Replacements in a nanobody against an archaeal Mrr domain protein

A helical tyrosine, flanked by a glutamate and an asparagine, lay at the heart of the site on the target, an archaeal type IV restriction endonuclease Mrr domain-containing protein. The binder was a nanobody, numbered here sequentially along its chain. Every structure and every effect on binding described below came from computation, not experiment.

Target sequence: MRLDEVENYTQLKDILEKANWRKFEEIVGKIFEYNGYEVKVSKVVSFENTKRQYDVIAKRNHCIIVDCKRWDNKRRIKHGLRKAVEDQIERIKKLSTEREKYPLIVLSCFSPIERFNKVPIISVYKLNSFLTNFSLAKQNILSI

Starting nanobody: EVQLVESGGGLVQAGGSLRLSCVASGISLNGFGLAWYRQPPGNERDWVATIRGGVTDYADSVKGRFTVSRDNAKNTLYLQMNSLEPEDTATYYCWDGFRNIWGQGTLVTVSS

Co-folded model of the target and the binder:
Amino acid sequence: MRLDEVENYTQLKDILEKANWRKFEEIVGKIFEYNGYEVKVSKVVSFENTKRQYDVIAKRNHCIIVDCKRWDNKRRIKHGLRKAVEDQIERIKKLSTEREKYPLIVLSCFSPIERFNKVPIISVYKLNSFLTNFSLAKQNILSI
Amino acid sequence: EVQLVESGGGLVQAGGSLRLSCVASGISLNGFGLAWYRQPPGNERDWVATIRGGVTDYADSVKGRFTVSRDNAKNTLYLQMNSLEPEDTATYYCWDGFRNIWGQGTLVTVSS
């Protein structure tokens, strides 16, 4: 089943469990949409003299700005995650919005660490449950 | 063709109650992540509530006053709004997040 044929969460969960996606950012976006977020995927935004790509921008009464990582090398994941978090913090500072912004890292695999610098690092397989509890979790998440 | 149609808006006094309905056609609402949004006059659209697989979530500003529910037999999403305040004045929209389909909206005006 292709992602554009999906009509409910049961079908989306089957795609996740079979690891059957063409573009990781799109399936992350669908999980956010299921949770009531308006979503932009792979959005390029121009600033003064630079451009930055945002893998997923998810909006409700707040914004969650997501960096999506498809990594398969367990030995280098921890070092790469610190860099990814630092880059994501800088990236969301540039994004102009009236709503509070929360950075998030979503991995295609299970993570050896679950946060760094108050930025959550969540496996895609745990993303739906994370969003279910976001109202409580956000108290310990960096906001900008 | 998939359509979402809201109804039940109107003028109500502060402290009053109103029940909004969103009827879907062309699809079954069962299993969908569905939301209510509202747009106050001159402002951006704000999230109000989400219902998905029996789990509900609410914006802090409406928690305890508003209840989202679904009747699968009638293919209808509801928003029960109690203890209404003037700041609840907005056009209310239902939304199917998977298909990115919005209703036309229904206006709720809360007078003091």
């Amino acid at each position: 089943m292709r992602l554009d044929e999906v009509e409910n969460y049961t079908q989306l969960k089957d795609i996740l469990e079979k690891a059957n996606w063409r573009k990781f950012e799109e399936i992350v976006g669908k999980i956010f949409e299921y949770n009531g977020y308006e979503v932009k995927v792979s959005k390029v935004v121009s600033f003064e003299n630079t451009k930055r790509q945002y893998d997923v921008i998810a909006k409700r009464n707040h914004c969650i700005i997501v960096d999506c990582k498809r990594w398969d090398n367990k030995r280098r994941i921890k070092h790469g995650l610190r860099k990814a978090v630092e880059d994501q913090i800088e990236r969301i500072k540039k994004l102009s919005t009236e709503r509070e912004k929360y950075p998030l890292i979503v991995l295609s695999c299970f993570s050896p660490i679950e946060r760094f610098n108050k930025v959550p690092i969540i496996s895609v397989y745990k993303l739906n449950s994370f969003l279910t509890n976001f109202s409580l979790a956000k108290q310990n998440i960096l906001s900008i | 063709e998939v359509q979402l149609v809201e109804s039940g808006g109107g003028l109500v006094q502060a402290g009053g109650s109103l029940r909004l309905s969103c009827v879907a056609s062309g699809i079954s609402l069962n299993g969908f992540g569905l939301a209510w949004y509202r747009q106050p006059p001159g402002n951006e659209r704000d999230w109000v509530a989400t219902i998905r697989g029996g789990v509900t979530d609410y914006a802090d500003s409406v928690k305890g006053r508003f209840t989202v529910s679904r009747d699968n037999a009638k293919n209808t999403l509801y928003l029960q709004m109690n203890s209404l305040e003037p700041e609840d004045t907005a056009t209310y929209y239902c939304w199917d997040g998977f298909r990115n389909i919005w209703g036309q909206g229904t206006l709720v005006t809360v007078s003091s």

That tyrosine was the target's Tyr34. In the starting model, the binder's CDR loops gathered around it and the nearby loop holding Glu7 and Asn8, while framework residues reached the target's Glu38, Lys59, Arg60 and Arg99. Each mutant was made from the best design so far, called the reference, and compared with it.

Of the starting design and its Gly31Val mutant, the starting design was predicted to be much the better binder. Gly31, in CDR1, had grazed the target's Asn8, Tyr9 and Tyr34, and with valine there the complex could not be modelled reliably. A branched side chain may have crowded this close approach or restricted a backbone shape that glycine allowed.

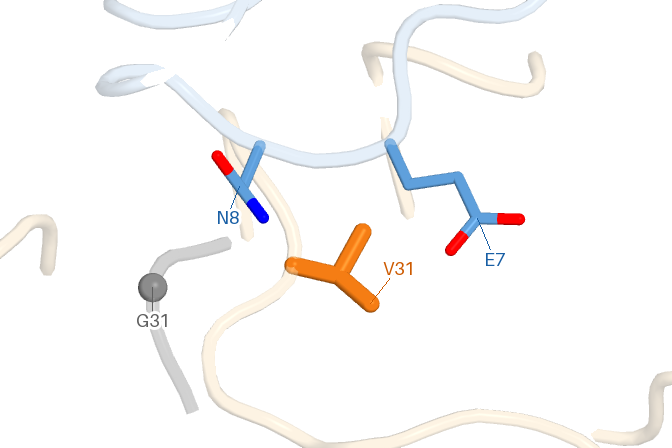
Gly31Val laid onto the earlier pose near the target's Glu7 and Asn8, with the old side chain gray, the new one orange and target residues blue. Dashes in these pictures mark polar contacts in a single prediction; the discussion ignores those that don't recur across predictions.

When Gly33Ile was made in the binder, predicted binding fell steeply. This CDR1 glycine had only brushed the target's Tyr34, and the mutant gave no dependable pose. The light contact might have suggested a gap to fill, but there was probably too little room for isoleucine.

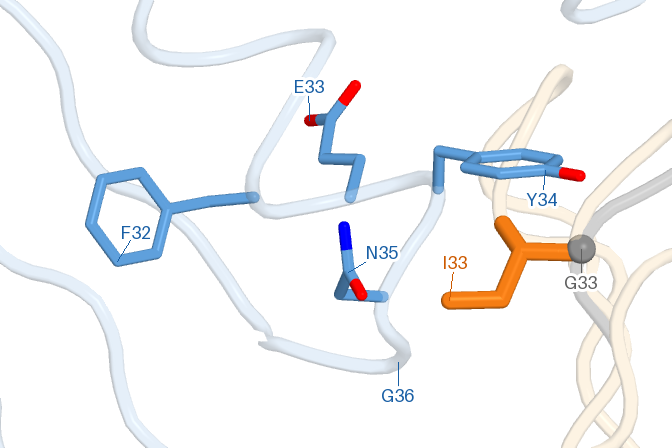
Gly33Ile laid onto the earlier pose near the target's Glu33, Tyr34 and Asn35.

The binder bearing Phe32Ser far outperformed the reference in the prediction. The CDR1 phenylalanine had rested against the target's Glu7 and Asn8, whereas serine made only slight contact with Glu7 and Tyr34. Elsewhere, the binder's Val55 settled against the target's Thr132, while its Arg52 lost a hydrogen bond to Thr132 and its Trp95 left Glu38. These exchanges did not obviously explain so large a gain, though a rigid aromatic ring may have fitted poorly against that polar loop. The Ser32 mutant became the reference.

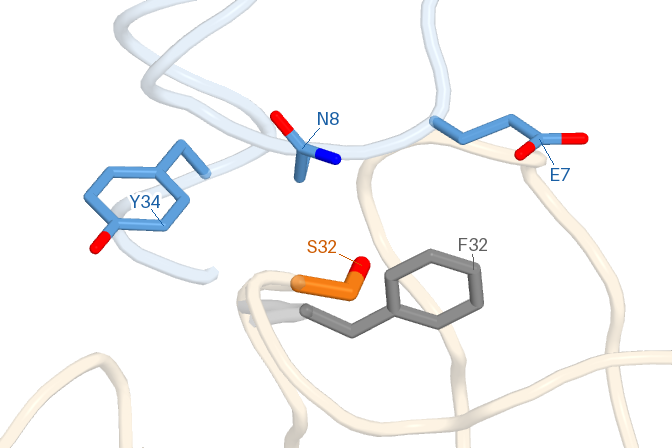
Phe32Ser beside the target's Glu7, Asn8 and Tyr34.

Between the reference and Asp57Ser, the computed advantage lay heavily with the reference. Asp57, in CDR2, had formed a salt bridge with the target's Arg60. Serine could offer a hydroxyl but no charge, and no convincing complex emerged, which suggested that the ion pair helped hold the binder in place.

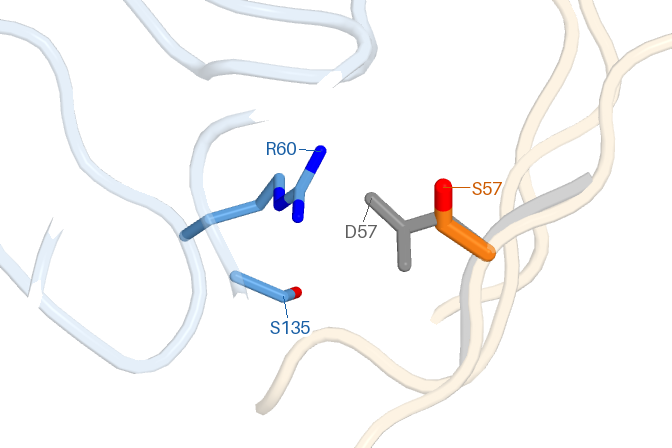
Asp57Ser laid onto the earlier pose near the target's Arg60 and Ser135.

With Ser32Leu, predicted binding stayed about the same. Leucine leaned on the target's Asn8 in place of serine's faint contacts with Glu7 and Tyr34. The binder's Arg52 regained its hydrogen bond to Thr132 and Trp95 returned to Glu38, while Val55 left Thr132. Since a small polar residue and a larger aliphatic one did equally well, the earlier gain seemed to come from removing phenylalanine more than from adding serine. The reference kept Ser32.

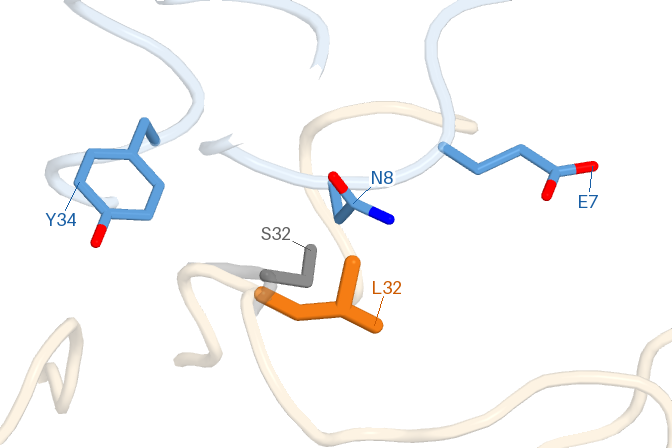
Ser32Leu beside the target's Glu7, Asn8 and Tyr34.

The binder carrying Gly97Asn underperformed the reference in the model. Gly97, in CDR3, had just reached the target's Glu33. Asparagine lay against that residue and hydrogen-bonded to the backbone of Glu33 and Tyr34, while the binder's Thr50 lost contact with Asn35. The new bonds brought no net benefit, perhaps because fitting any side chain here strained the loop or displaced its neighbours.

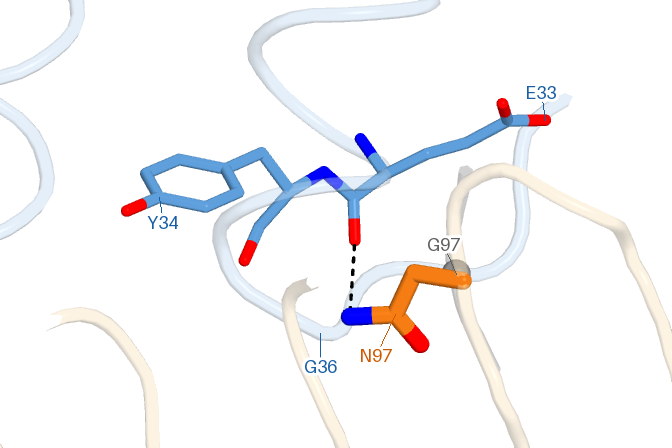
Gly97Asn beside the target's Glu33, Tyr34 and Gly36.

Of the reference and Arg99Tyr, the reference was expected to bind far better. The binder's Arg99, in CDR3, only skimmed the target's Glu7 in this reference, although the two had formed a salt bridge in the starting design. With tyrosine, no trustworthy pose was found. A positive charge near this acidic loop may have mattered more than the slight contact implied.

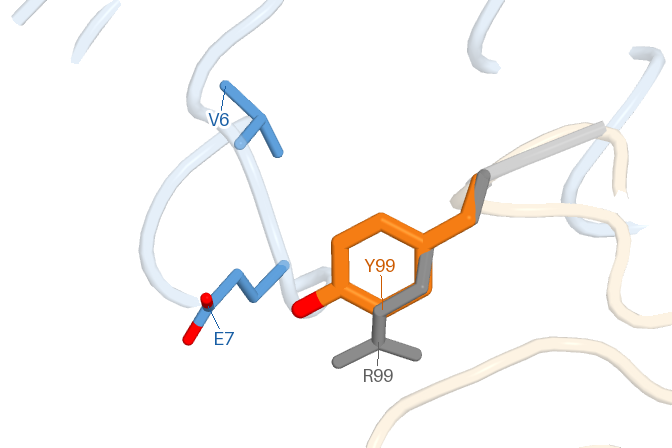
Arg99Tyr laid onto the earlier pose near the target's Val6 and Glu7.

On making Arg99Phe in the binder, modelled binding dropped sharply. Phenylalanine likewise replaced the long, charged side chain near the target's Glu7 with a neutral ring, and the placement of the binder became uncertain. Tyrosine's hydroxyl was therefore unlikely to have been the problem.

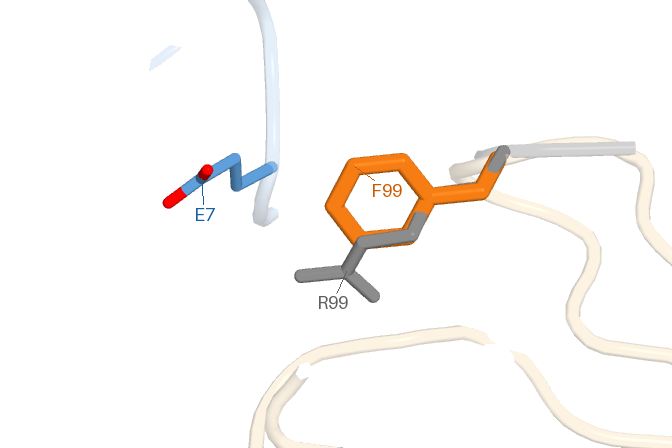
Arg99Phe laid onto the earlier pose near the target's Glu7.

The Gly97Arg mutant fell far short of the reference in predicted binding. Arginine might in principle have paired with the target's Glu33, which the glycine had lightly touched, but no reliable complex was obtained. As with asparagine, lack of room was a plausible cause, and a complementary charge did not make up for it.

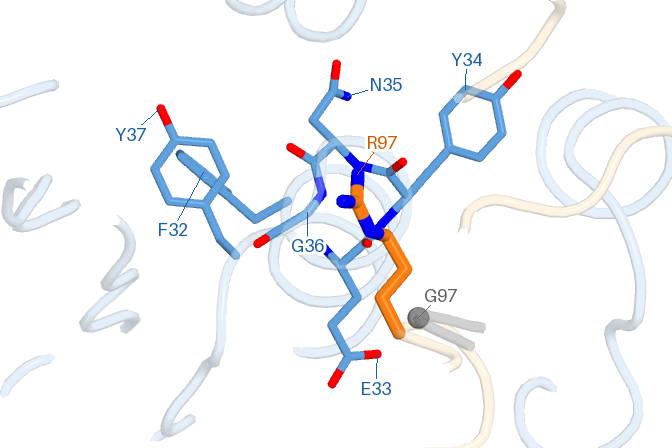
Gly97Arg laid onto the earlier pose near the target's Glu33, Tyr34 and Gly36.

Between the reference and Phe98Leu, the better predicted binder was the mutant. The CDR3 phenylalanine had spread across the target's Val6, Glu7, Asn8, Tyr9, Leu12 and Tyr34. Leucine kept the contacts with Glu7, Asn8 and Tyr34, as well as the hydrogen bond from the binder's backbone to Lys30. Contacts alone did not explain the gain, but a smaller hydrophobic side chain may have sat more easily between the target's loop and helix. Leu98 joined Ser32 in the new reference.

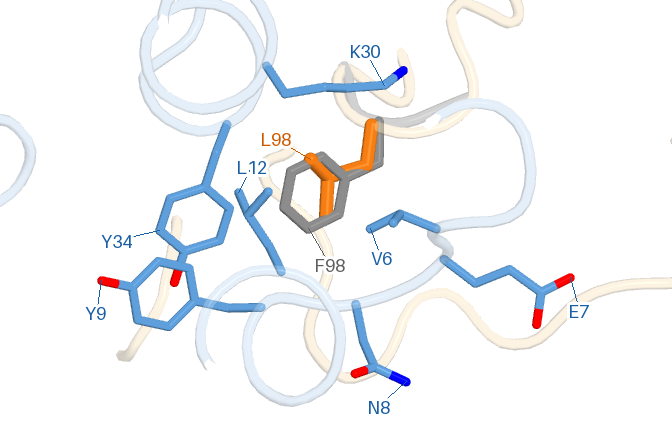
Phe98Leu among the target's Val6, Glu7, Asn8, Tyr9, Leu12, Lys30 and Tyr34.

When Leu98Glu was introduced, computed binding went down a long way. Leucine had nestled against the target's Glu7, Asn8 and Tyr34, and with glutamate the binder found no well-defined position. A carboxylate would probably have been costly to bury in this partly hydrophobic spot, and repelled by Glu7 as well.

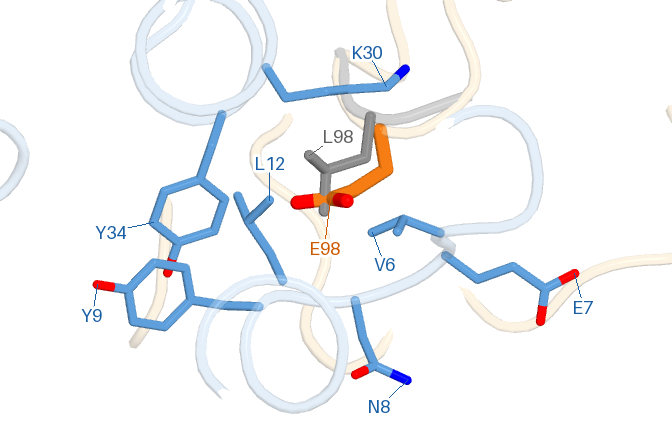
Leu98Glu laid onto the earlier pose near the target's Glu7, Asn8, Lys30 and Tyr34.

The binder bearing Gly33Asp was predicted to perform far below the reference. Glycine's glancing contact with the target's Tyr34 gave way to a complex that could not be placed with any certainty. Aspartate had now fared as badly as isoleucine despite very different chemistry, which pointed to limited space or a need for glycine's flexibility.

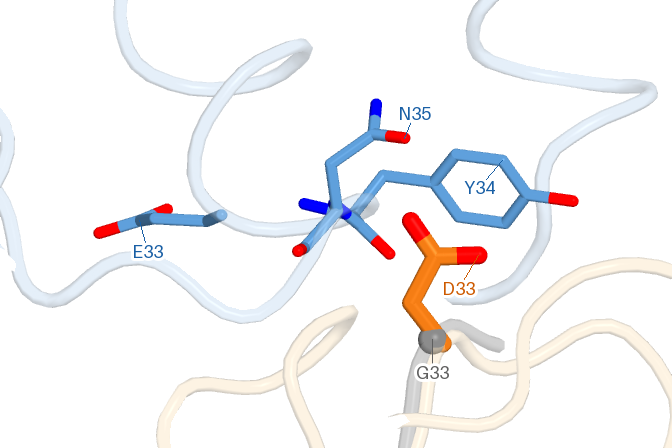
Gly33Asp laid onto the earlier pose near the target's Glu33, Tyr34 and Asn35.

Of the reference and Asp57Ile, the calculation preferred the reference. Isoleucine gave up the salt bridge with the target's Arg60 and lay against Thr132 instead. The rest of the interface shifted: the binder's Glu44 paired with Lys59, its Arg45 backbone bonded to the target's Arg99, and its Thr50 bonded to the Asn35 backbone. The binder's Arg52 also moved away from the like charge of Arg60, but its Gly31 lost a backbone hydrogen bond with Tyr9 and its Tyr37 left Glu38. The new contacts may have softened the loss compared with serine, yet they apparently could not replace the ion pair.

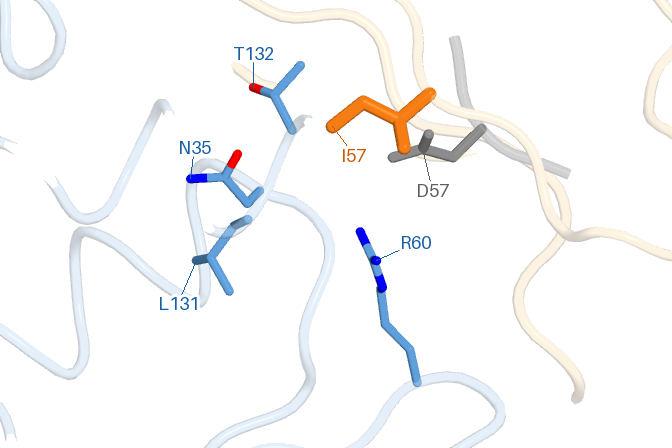
Asp57Ile beside the target's Asn35, Arg60, Leu131 and Thr132.

When Asp57Ser was made again, now alongside Leu98, predicted binding fell steeply. The salt bridge to the target's Arg60 was removed and no credible pose resulted. The change in CDR3 had evidently not eased the dependence on this CDR2 aspartate.

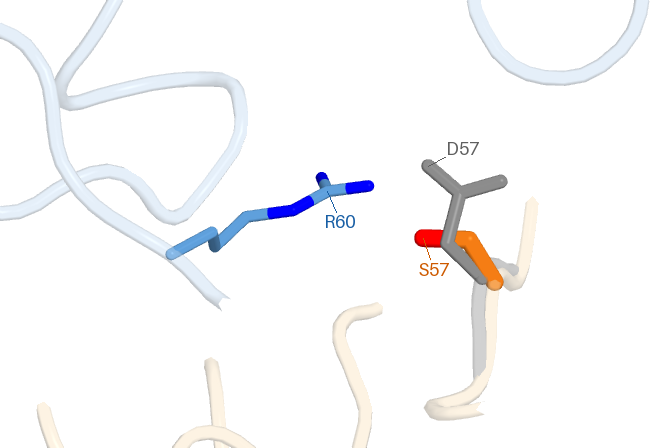
Asp57Ser laid onto the earlier pose near the target's Arg60.

The binder carrying Arg99Tyr, also remade in the Leu98 background, did far worse than the reference in the prediction. Here the binder's arginine had both lain along the target's Glu7 and formed a salt bridge with it. The tyrosine mutant again lacked a dependable pose, consistent with a role for the positive charge.

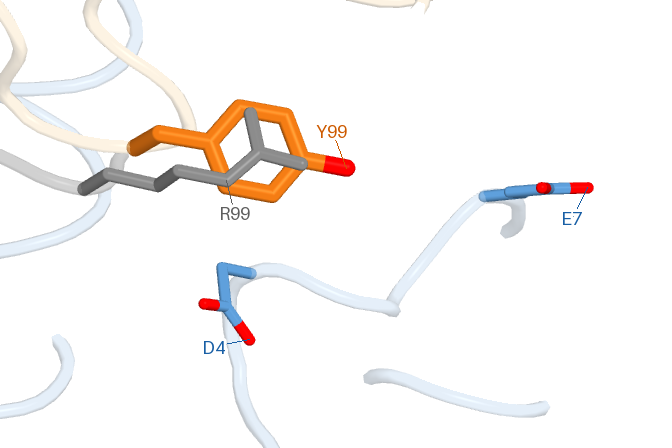
Arg99Tyr near the target's Asp4 and Glu7.

Between the reference and Gly97Glu, the reference was by far the better modelled binder. Where glycine had grazed the target's Glu33, glutamate added both bulk and a like charge, and the complex could not be confidently modelled. Neutral, positive and negative side chains had all lost ground here, so size or backbone strain seemed the common cause.

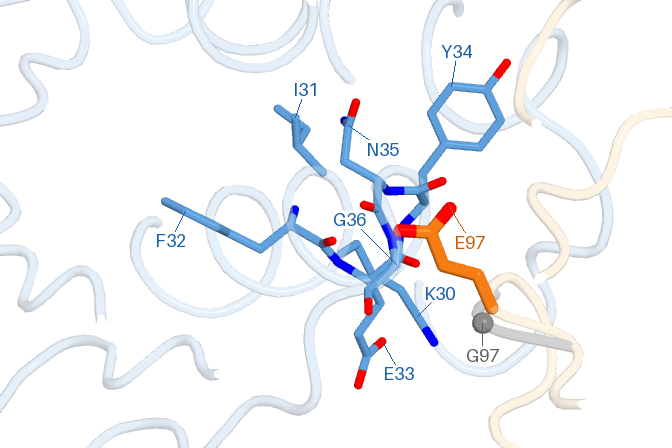
Gly97Glu laid onto the earlier pose near the target's Lys30, Glu33 and Tyr34.

With Gly33Val, expected binding dropped sharply. Valine was smaller than isoleucine, but it too left no reliable pose in place of glycine's light touch on the target's Tyr34. Even a modest branched side chain appeared to be too much at this position.

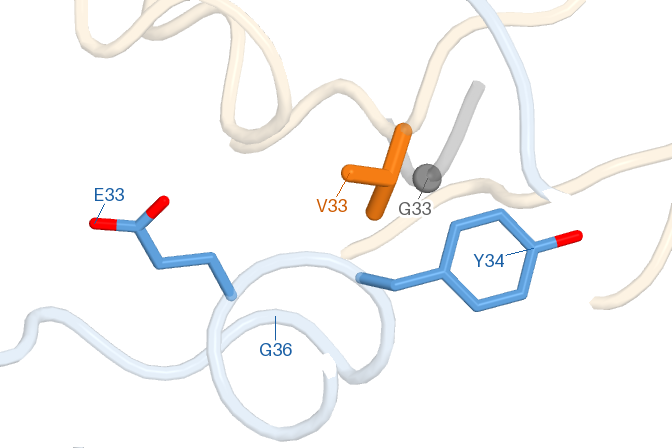
Gly33Val near the target's Glu33, Tyr34 and Gly36.

The best design overall carried Phe32Ser and Phe98Leu. It was predicted to bind far better than the starting nanobody, and its interface was modelled with confidence.

Final sequence: EVQLVESGGGLVQAGGSLRLSCVASGISLNGSGLAWYRQPPGNERDWVATIRGGVTDYADSVKGRFTVSRDNAKNTLYLQMNSLEPEDTATYYCWDGLRNIWGQGTLVTVSS

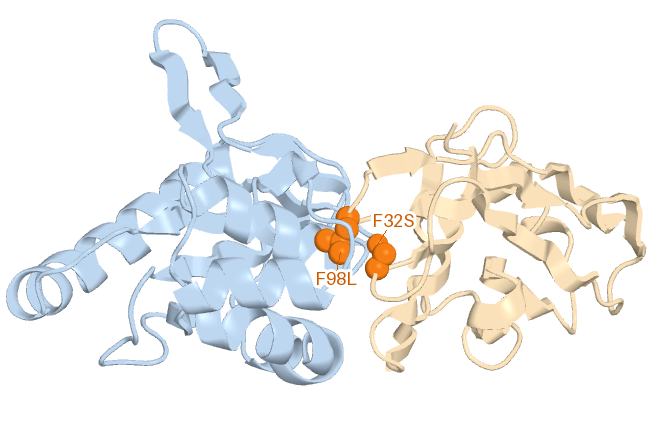
The whole final complex, with the target pale blue, the binder pale orange and the side chains at binder positions 32 and 98 as orange spheres.

Taken together, the predictions favored a binder that approached the target's Tyr34 region closely with little bulk. Glycine was preferred at binder positions 31, 33 and 97 over every replacement tried, even one that added hydrogen bonds. Position 32 did better with serine or leucine than with phenylalanine. Position 98 favored a moderate hydrophobic side chain against the target's Glu7, Asn8 and Tyr34, with leucine ahead of phenylalanine and far ahead of glutamate.

The predictions also favored complementary charges on either side: aspartate at binder position 57 for the target's Arg60, and arginine at binder position 99 for its Glu7. The binder's Tyr37, Trp47, Arg52, Trp95 and Trp102 supplied further packing, its Arg45 paired with the target's Glu38, and its Glu44 and Asp46 paired with the target's Arg99, though none of these was tested by replacement. The changes to avoid, by these models, were adding side chains at the three glycines, placing phenylalanine at 32 or an acid at 98, and removing the charge at 57 or 99.